A minibinder against a VOC family protein

The surface we are covering belongs to a VOC family protein from Flavobacteriaceae. It is an exposed strand with a patch of largely hydrophobic side chains beside it. Our 93-residue binder lays one of its own strands along the first and a helix over the second. Nothing here has been assayed: the structures and all effects on binding are a model's predictions.

Here is the target: MPASTTEKPFGIELAFVTETIESDFKRALENGATLFEPLTKKPWGQQAGYVRDNNGFLIEICTPIKSE

And here is the starting binder: MSEIERIIRKYLKGLSRRDQQALINFVNQAAQDVAKGRLVEASMRISSEDSKGHIITLVIDIENVDGKGEVEVRVYRDGDELIDIYIIIVPPQ

Predicted complex (target, then binder):
């Protein structure tokens, strides 16, 4: 069963930077994470999205900002 | 017991055992994924209150250095006092 809580204690932030954002984000959801914010493209070109894992941690998955 | 586990349990005693273990697992997995090129990098910021009422914050940055996951942990007290730094090298499994 998934975790019963939808929120974790204040002060925990996790971010993972990937070159394969669409497949990694899709895989997180397929593996049981709950969608929090869909992938969006920021004004500076980065894609980022947020999922909540089965422990209740909010996780950012994003692309690199500075490629050079 | 890995050094990453030891650091998390030492400094984040204000978190439950379950949350400590989840964070240990995230750091270990992220270090492997970075070492193997599955992730570019990972970062984490975790705060908890210690037994003396201070807010302890771990800032964890993981990057690929020479084909290995380099895990840098900075430990801050009360927002801005840096009290410890650790660098752990995690070779790919």
């Amino acid at each position: 069963m998934p975790a019963s809580t939808t929120e974790k204690p204040f002060g925990i932030e996790l971010a993972f930077v990937t070159e394969t954002i669409e497949s990694d984000f899709k895989r997180a959801l397929e593996n049981g994470a709950t969608l929090f914010e869909p992938l969006t493209k920021k004004p500076w070109g980065q894609q980022a999205g947020y999922v909540r894992d089965n422990n209740g941690f909010l996780i950012e998955i994003c692309t690199p900002i500075k490629s050079e | 017991m890995s050094e990453i586990e030891r650091i998390i349990r030492k400094y984040l005693k204000g978190l439950s055992r379950r949350d400590q273990q989840a964070l240990i697992n995230f750091v270990n997995q992220a270090a492997q994924d970075v070492a193997k090129g599955r992730l570019v990098e990972a970062s984490m910021r975790i705060s908890s209150e210690d037994s003396k009422g201070h807010i302890i914050t771990l800032v964890i940055d993981i990057e690929n250095v020479d084909g290995k996951g380099e895990v840098e942990v900075r430990v801050y007290r009360d927002g801005d006092e840096l009290i410890d730094i650790y660098i752990i090298i995690v070779p790919p499994q």

At the outset, the binder's first strand, V40 to S47, forms backbone hydrogen bonds with target G11, E13, A15 and V17. From the binder's second helix, F26 reaches target L14, F16, D53, F57 and I59. All substitutions are in the binder. Each design is made from the best so far, the incumbent, and its substitutions are carried forward only if it displaces that incumbent.

Design 1. With F26L+M44F+V65I, engagement with the target likely remains steady. Leucine at 26 keeps only target F57 from the phenylalanine's neighbours, and binder A30 loses target F16. On the strand, F44 meets target L14 and F16 just as methionine did, while position 65 has no stable contact. The larger F44 may offset the smaller L26, but we cannot separate them. The starting design stays.

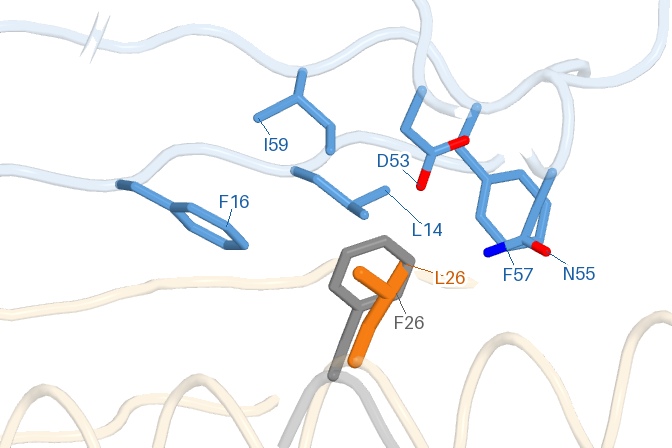
F26L beside target L14, F16, D53, F57 and I59, with the old side chain gray, the new one orange and target residues blue. Here and below, any dashes link polar atoms that lie close in one sampled model; a bond that most other predictions lack is treated as absent in the text.

Design 2. The predicted binding call for F26Y+N28E+E72D is a gain. Tyrosine retains all the phenylalanine's partners and adds a hydrogen bond to target D53. That suits a site where hydrophobic side chains border a carboxylate: a ring for the former, a hydroxyl for the latter. Binder L39 also picks up target T18, while L23 loses target F57. Positions 28 and 72 make no lasting contact, so tyrosine is the likeliest cause, though it is not isolated. This becomes the incumbent.

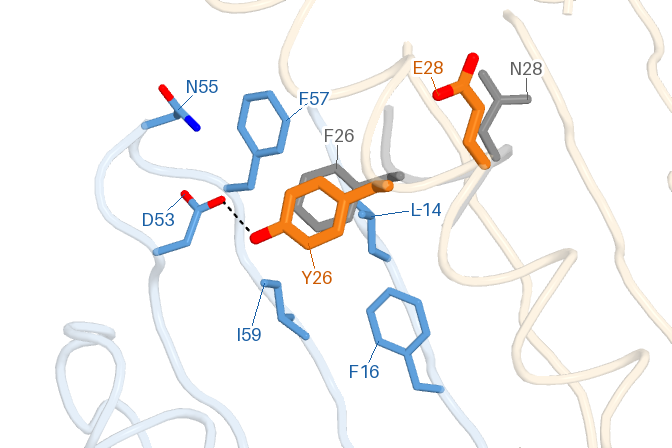
F26Y and N28E, with target L14, F16, D53, N55, F57 and I59.

Design 3. In the model, D19R+Y26L looks like a worse binder than the incumbent. R19 keeps target F57, reaches F10 and hydrogen-bonds to the backbone of N55. Leucine at 26, however, again touches only target F57, and the bond to D53 is gone. The arginine's new contacts apparently cannot make up for the missing tyrosine, so we keep design 2.

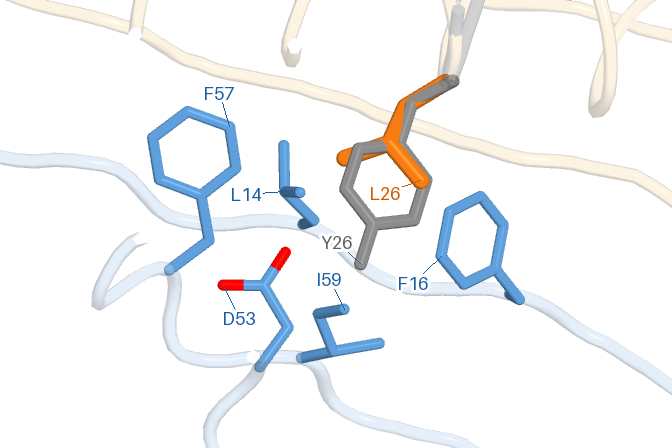
Y26L among target L14, F16, D53, F57 and I59.

Design 4. Next is R18Q+E41I, and the predicted hold on the target is neither tighter nor looser. Glutamine at 18, in the helix, only grazes target N55, to which arginine was hydrogen-bonded. I41 keeps both the backbone bond and the side-chain contact with target V17. Neither the arginine's bond nor the glutamate's charge seems essential. The incumbent stands.

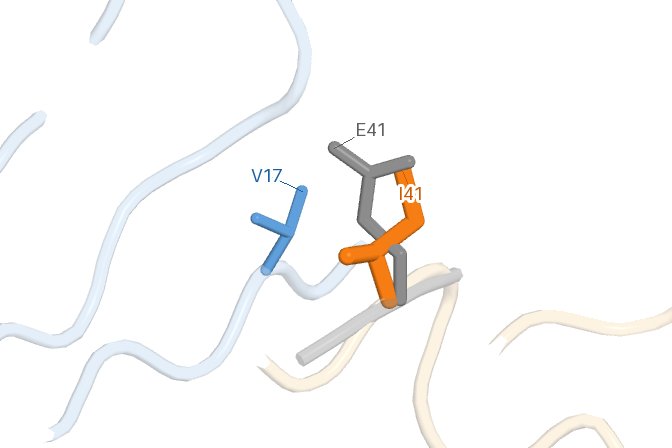
E41I next to target V17.

Design 5. With L23I+Y26F, engagement likely fades sharply. I23 sits more fully against target F57 than leucine did, but removing the hydroxyl at 26 costs the bond to target D53, and the ring also loses F16. Binder L15 and L39 let go of target I12 and T18. The starting design also had phenylalanine here, so the hydroxyl may not explain so large a drop; β-branched isoleucine could also sit awkwardly in the helix. We keep neither substitution.

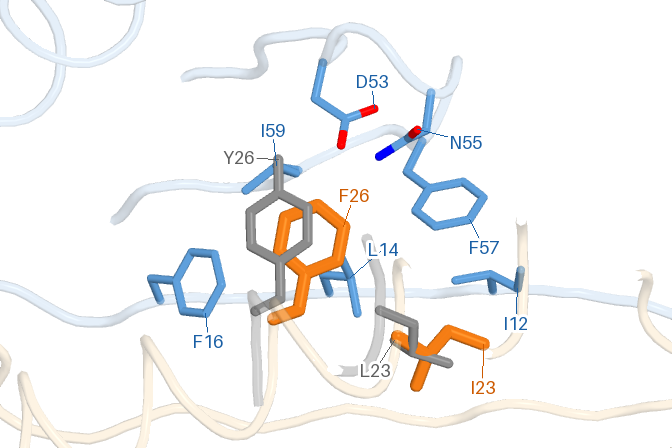
Y26F and L23I, with target I12, L14, F16, D53, F57 and I59.

Design 6. For A30T+E41N+A42Q, the computed call is a large loss. The model finds no reliable placement for the binder, so we have only the old contacts to read. A30 on the helix and A42 on the strand both lie against target F16, and larger, more polar side chains may not fit there. The share of E41N, beside target V17, is unknown. Design 2 remains.

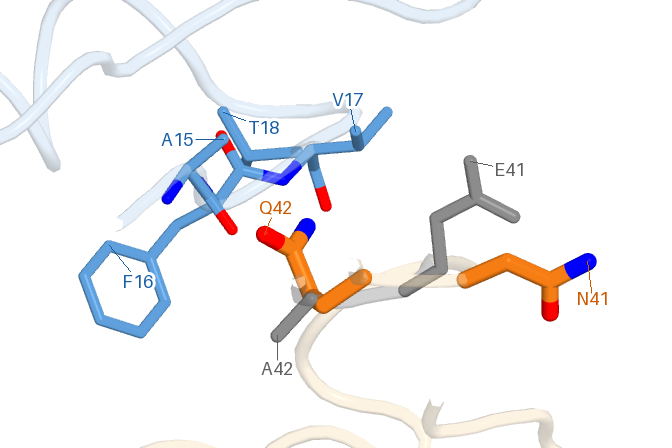
A42Q and E41N laid onto the earlier design's pose, near target A15, F16, V17 and T18.

Design 7. R18M+D19N is predicted to bind neither better nor worse than the incumbent. Methionine gives up the hydrogen bond to target N55, and N19 rests against target F57 as aspartate did. This stretch of helix seems able to do without both charges. We leave the incumbent in place.

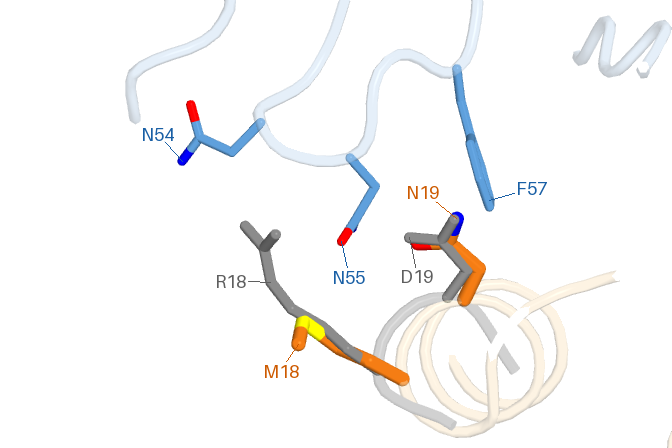
D19N and R18M near target N54, N55 and F57.

Design 8. Make S43E+R45I, and the modelled hold is about the same. Both strand positions keep their backbone hydrogen bonds, to target A15 and E13 respectively. R45 forms a salt bridge with target E13 in the starting design, but the incumbent already lacks it. Main-chain pairing can survive very different side chains, which probably explains the tolerance. Nothing is carried forward.

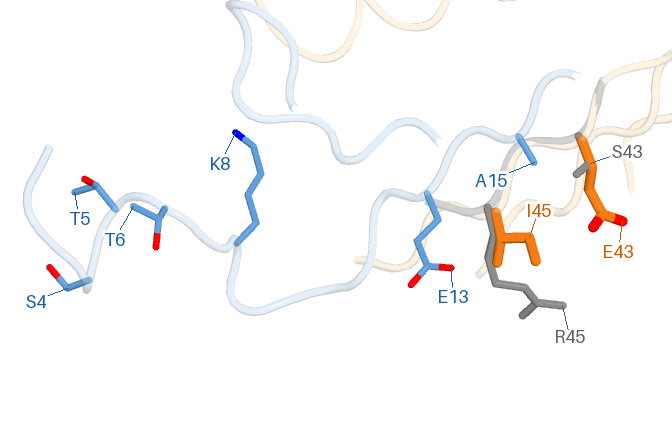
R45I and S43E, with target K8, E13 and A15 among the residues drawn.

Design 9. With L39A+V40A, engagement likely falls away steeply. L39, in the loop before the strand, covers target F16 and T18; alanine merely brushes V17. A40 preserves its backbone bond and contact with target V17 but no longer reaches T18, E19 or P64. The backbone bond alone seems insufficient: this end of the interface appears to need hydrophobic bulk. The incumbent is unchanged.

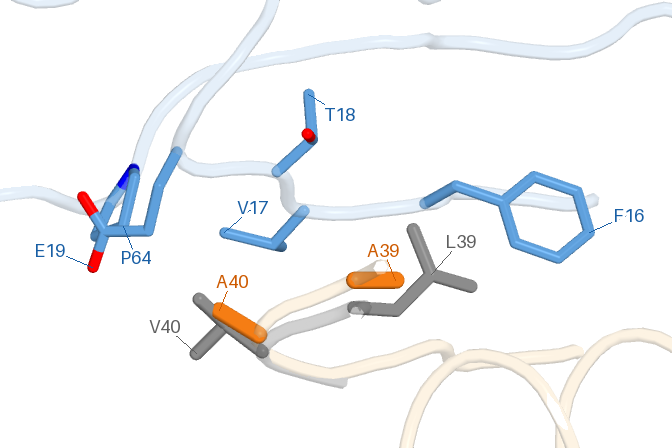
V40A and L39A facing target F16, V17, T18, E19 and P64.

Design 10. The predicted call for V40A+M44D+S47M is a heavy loss. No trustworthy complex emerges. In the incumbent, M44 lies against target L14 and F16, where a charged aspartate would be costly to bury, and V40A again trims the strand's first side chain. Either could be responsible, and we cannot assess S47M, at the backbone bond to target G11. All three are dropped.

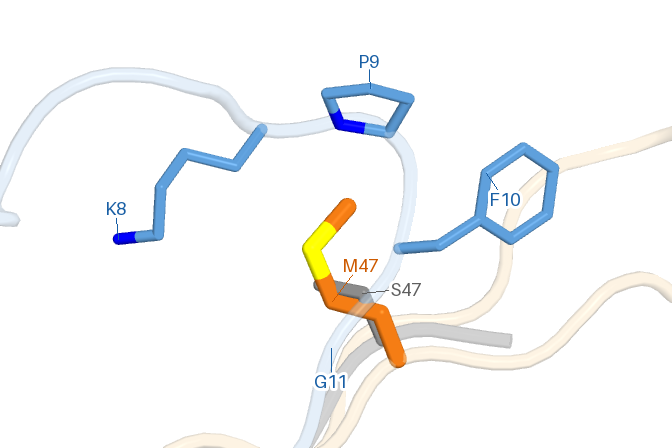
S47M laid onto the earlier design's pose, near target K8, P9, F10 and G11.

Design 11. R18L+A42E looks, by prediction, like a far worse binder than the incumbent. Its position on the target is left uncertain. Binder R18 has already lost its bond to target N55 in designs 4 and 7 without evident cost, so suspicion falls on position 42. Glutamate there would push a longer, charged side chain toward target F16. We stay with design 2.

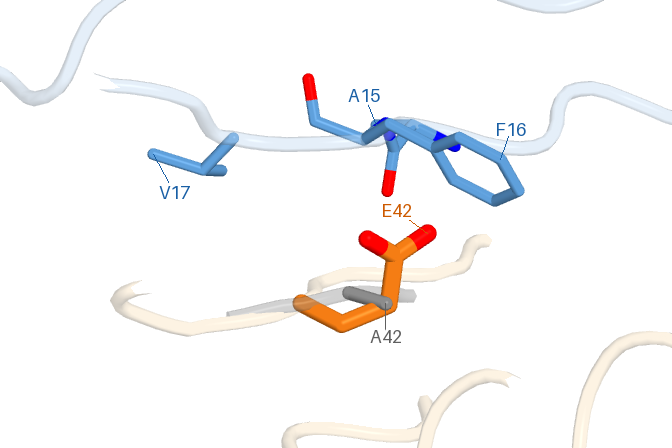
A42E beside target A15, F16 and V17.

Design 12. With E41I+S47R, the expected hold neither tightens nor loosens. I41 again preserves the contacts with target V17, and R47 keeps the backbone bond to target G11 without finding a new partner. Both positions seem to accommodate quite different chemistry. The incumbent holds.

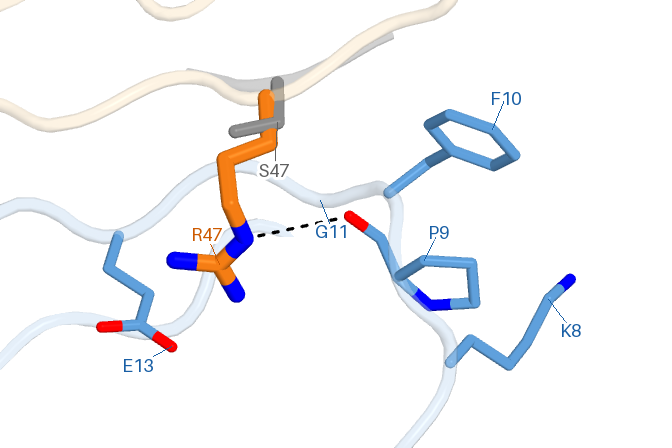
S47R near target K8, P9, F10, G11 and E13.

Design 13. For V40L+S43N, engagement likely stays level. Leucine keeps the backbone bond to target V17 and still meets V17, E19 and P64, giving up only T18. N43 pairs with target A15 as before. Compare the alanine in design 9: position 40 seems to need enough nonpolar reach, which valine and leucine both supply. Design 2 continues.

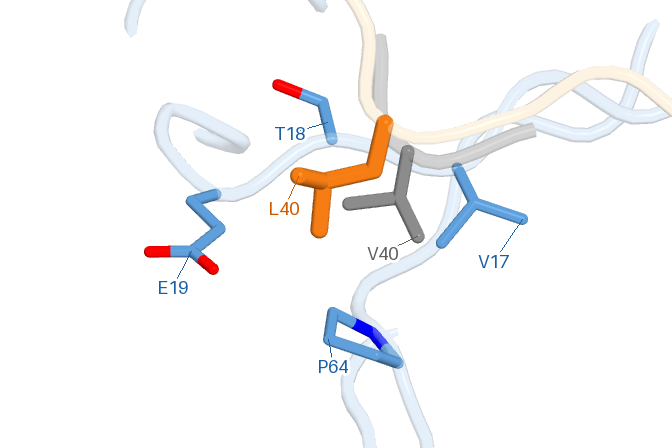
V40L against target V17, T18, E19 and P64.

Design 14. The model's call for V40I+A42P+R45Q is a large loss. It cannot settle on a bound arrangement. Isoleucine at 40 is a conservative choice, and position 45, opposite target E13, has already tolerated losing arginine. Proline at 42 is the likelier culprit: it lacks an amide hydrogen and would distort the strand beside target F16. None of these is retained.

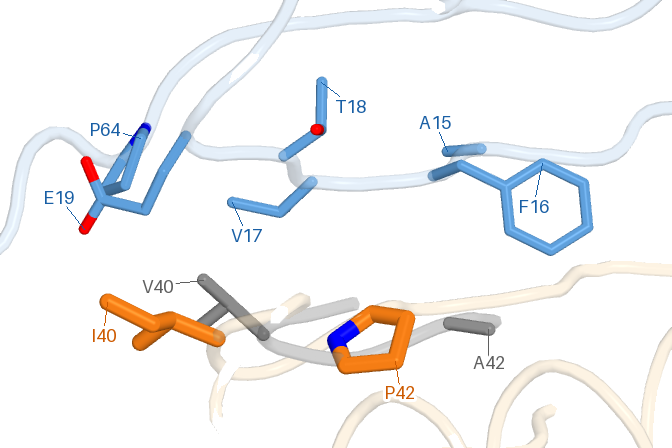
V40I and A42P, with target A15, F16, V17, T18, E19 and P64.

Design 15. S47E+I55V looks like an even match for the incumbent in predicted binding. E47 keeps the backbone bond to target G11, and position 55, on the binder's second strand, has no persistent target contact either way. With both charges now tolerated at 47, its contribution seems to be mainly backbone. The incumbent stays.

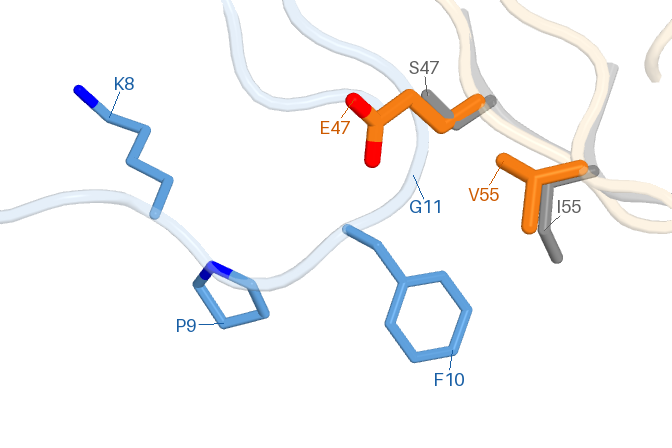
S47E and I55V near target K8, P9, F10 and G11.

Design 16. Now R45V+I55F: the computed hold is essentially unchanged. Valine, which is comfortable in strands, maintains the backbone bond to target E13. The larger F55 just skims target P9, apparently too lightly to matter. We carry neither forward.

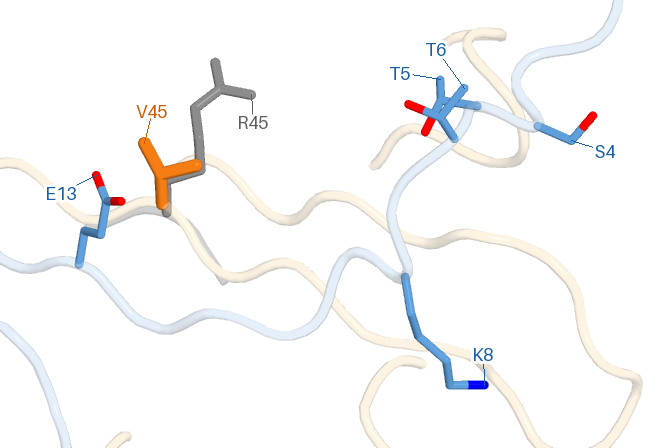
R45V near target S4, T5, T6, K8 and E13.

Design 17. With Y26W+L39A, engagement likely weakens. Tryptophan keeps target L14 and I59 and reaches A15, but loses F16, F57 and the bond to D53. A39 keeps target F16 but loses T18. Binder A30 and M44 also part from target F16, although A22 and L23 gain contacts. The bulkier ring may shift the helix, but the shortened loop residue could share the blame. Design 2 is still the incumbent.

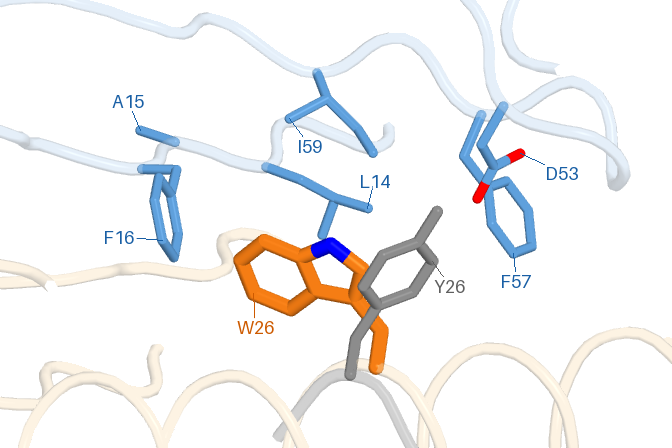
Y26W among target L14, A15, F16, D53, F57 and I59.

Design 18. The predicted binding call for I8F+S43T is a gain. T43 keeps serine's backbone bond to target A15, and position 8, in the binder's first helix, has no stable target contact before or after. Elsewhere, binder L23 now meets target I12, L14 and F57, while L15 loses I12. Threonine may steady the strand, or phenylalanine may adjust the binder's internal packing; the substituted residues' own contacts do not explain the result. This becomes the incumbent.

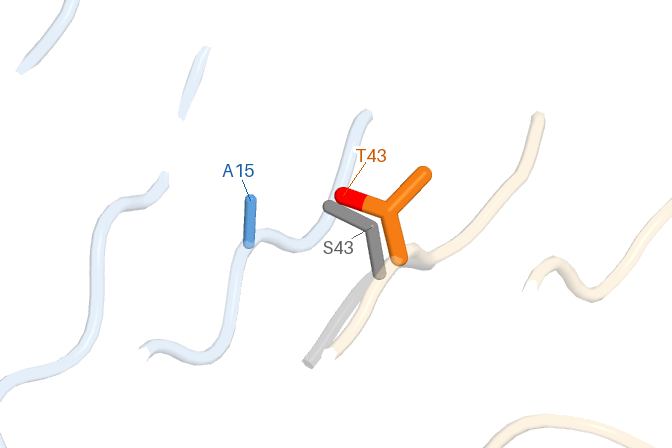
S43T opposite target A15.

Design 18 is our best overall. It carries I8F+F26Y+N28E+S43T+E72D, has a confidently modelled interface, and is predicted to bind far better than the starting design.

Here is its sequence: MSEIERIFRKYLKGLSRRDQQALINYVEQAAQDVAKGRLVEATMRISSEDSKGHIITLVIDIENVDGKGEVDVRVYRDGDELIDIYIIIVPPQ

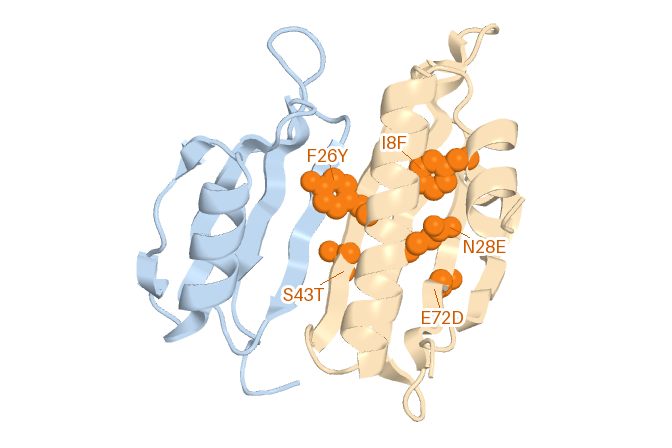
The whole final complex, with the target pale blue, the binder pale orange and side chains that differ from the start as orange spheres.

So what does this target want? The predictions favor a binder strand whose backbone pairs with target G11, E13, A15 and V17. Binder positions 41, 43, 45 and 47 supply much of that pairing and accept varied side chains, with threonine at 43 in the best design. The positions facing the hydrophobic patch look more demanding: alanine at 42 against target F16, and a substantial nonpolar residue such as methionine at 44 against L14 and F16. Where the strand begins, the model favors leucine at 39 and valine or leucine at 40, covering the target from F16 to E19 and reaching P64.

On the helix, the predictions favor tyrosine at 26, its ring among target L14, F16, F57 and I59 and its hydroxyl directed toward D53. The best design supports it with leucine at 23 and alanine at 30, while the charges at 18 and 19 appear dispensable. Since the substitutions came in groups, these assignments remain inferences. On that basis, the predictions advise against replacing the tyrosine, trimming 39 and 40 to alanine, putting aspartate at 44, or placing glutamine, glutamate or proline at 42.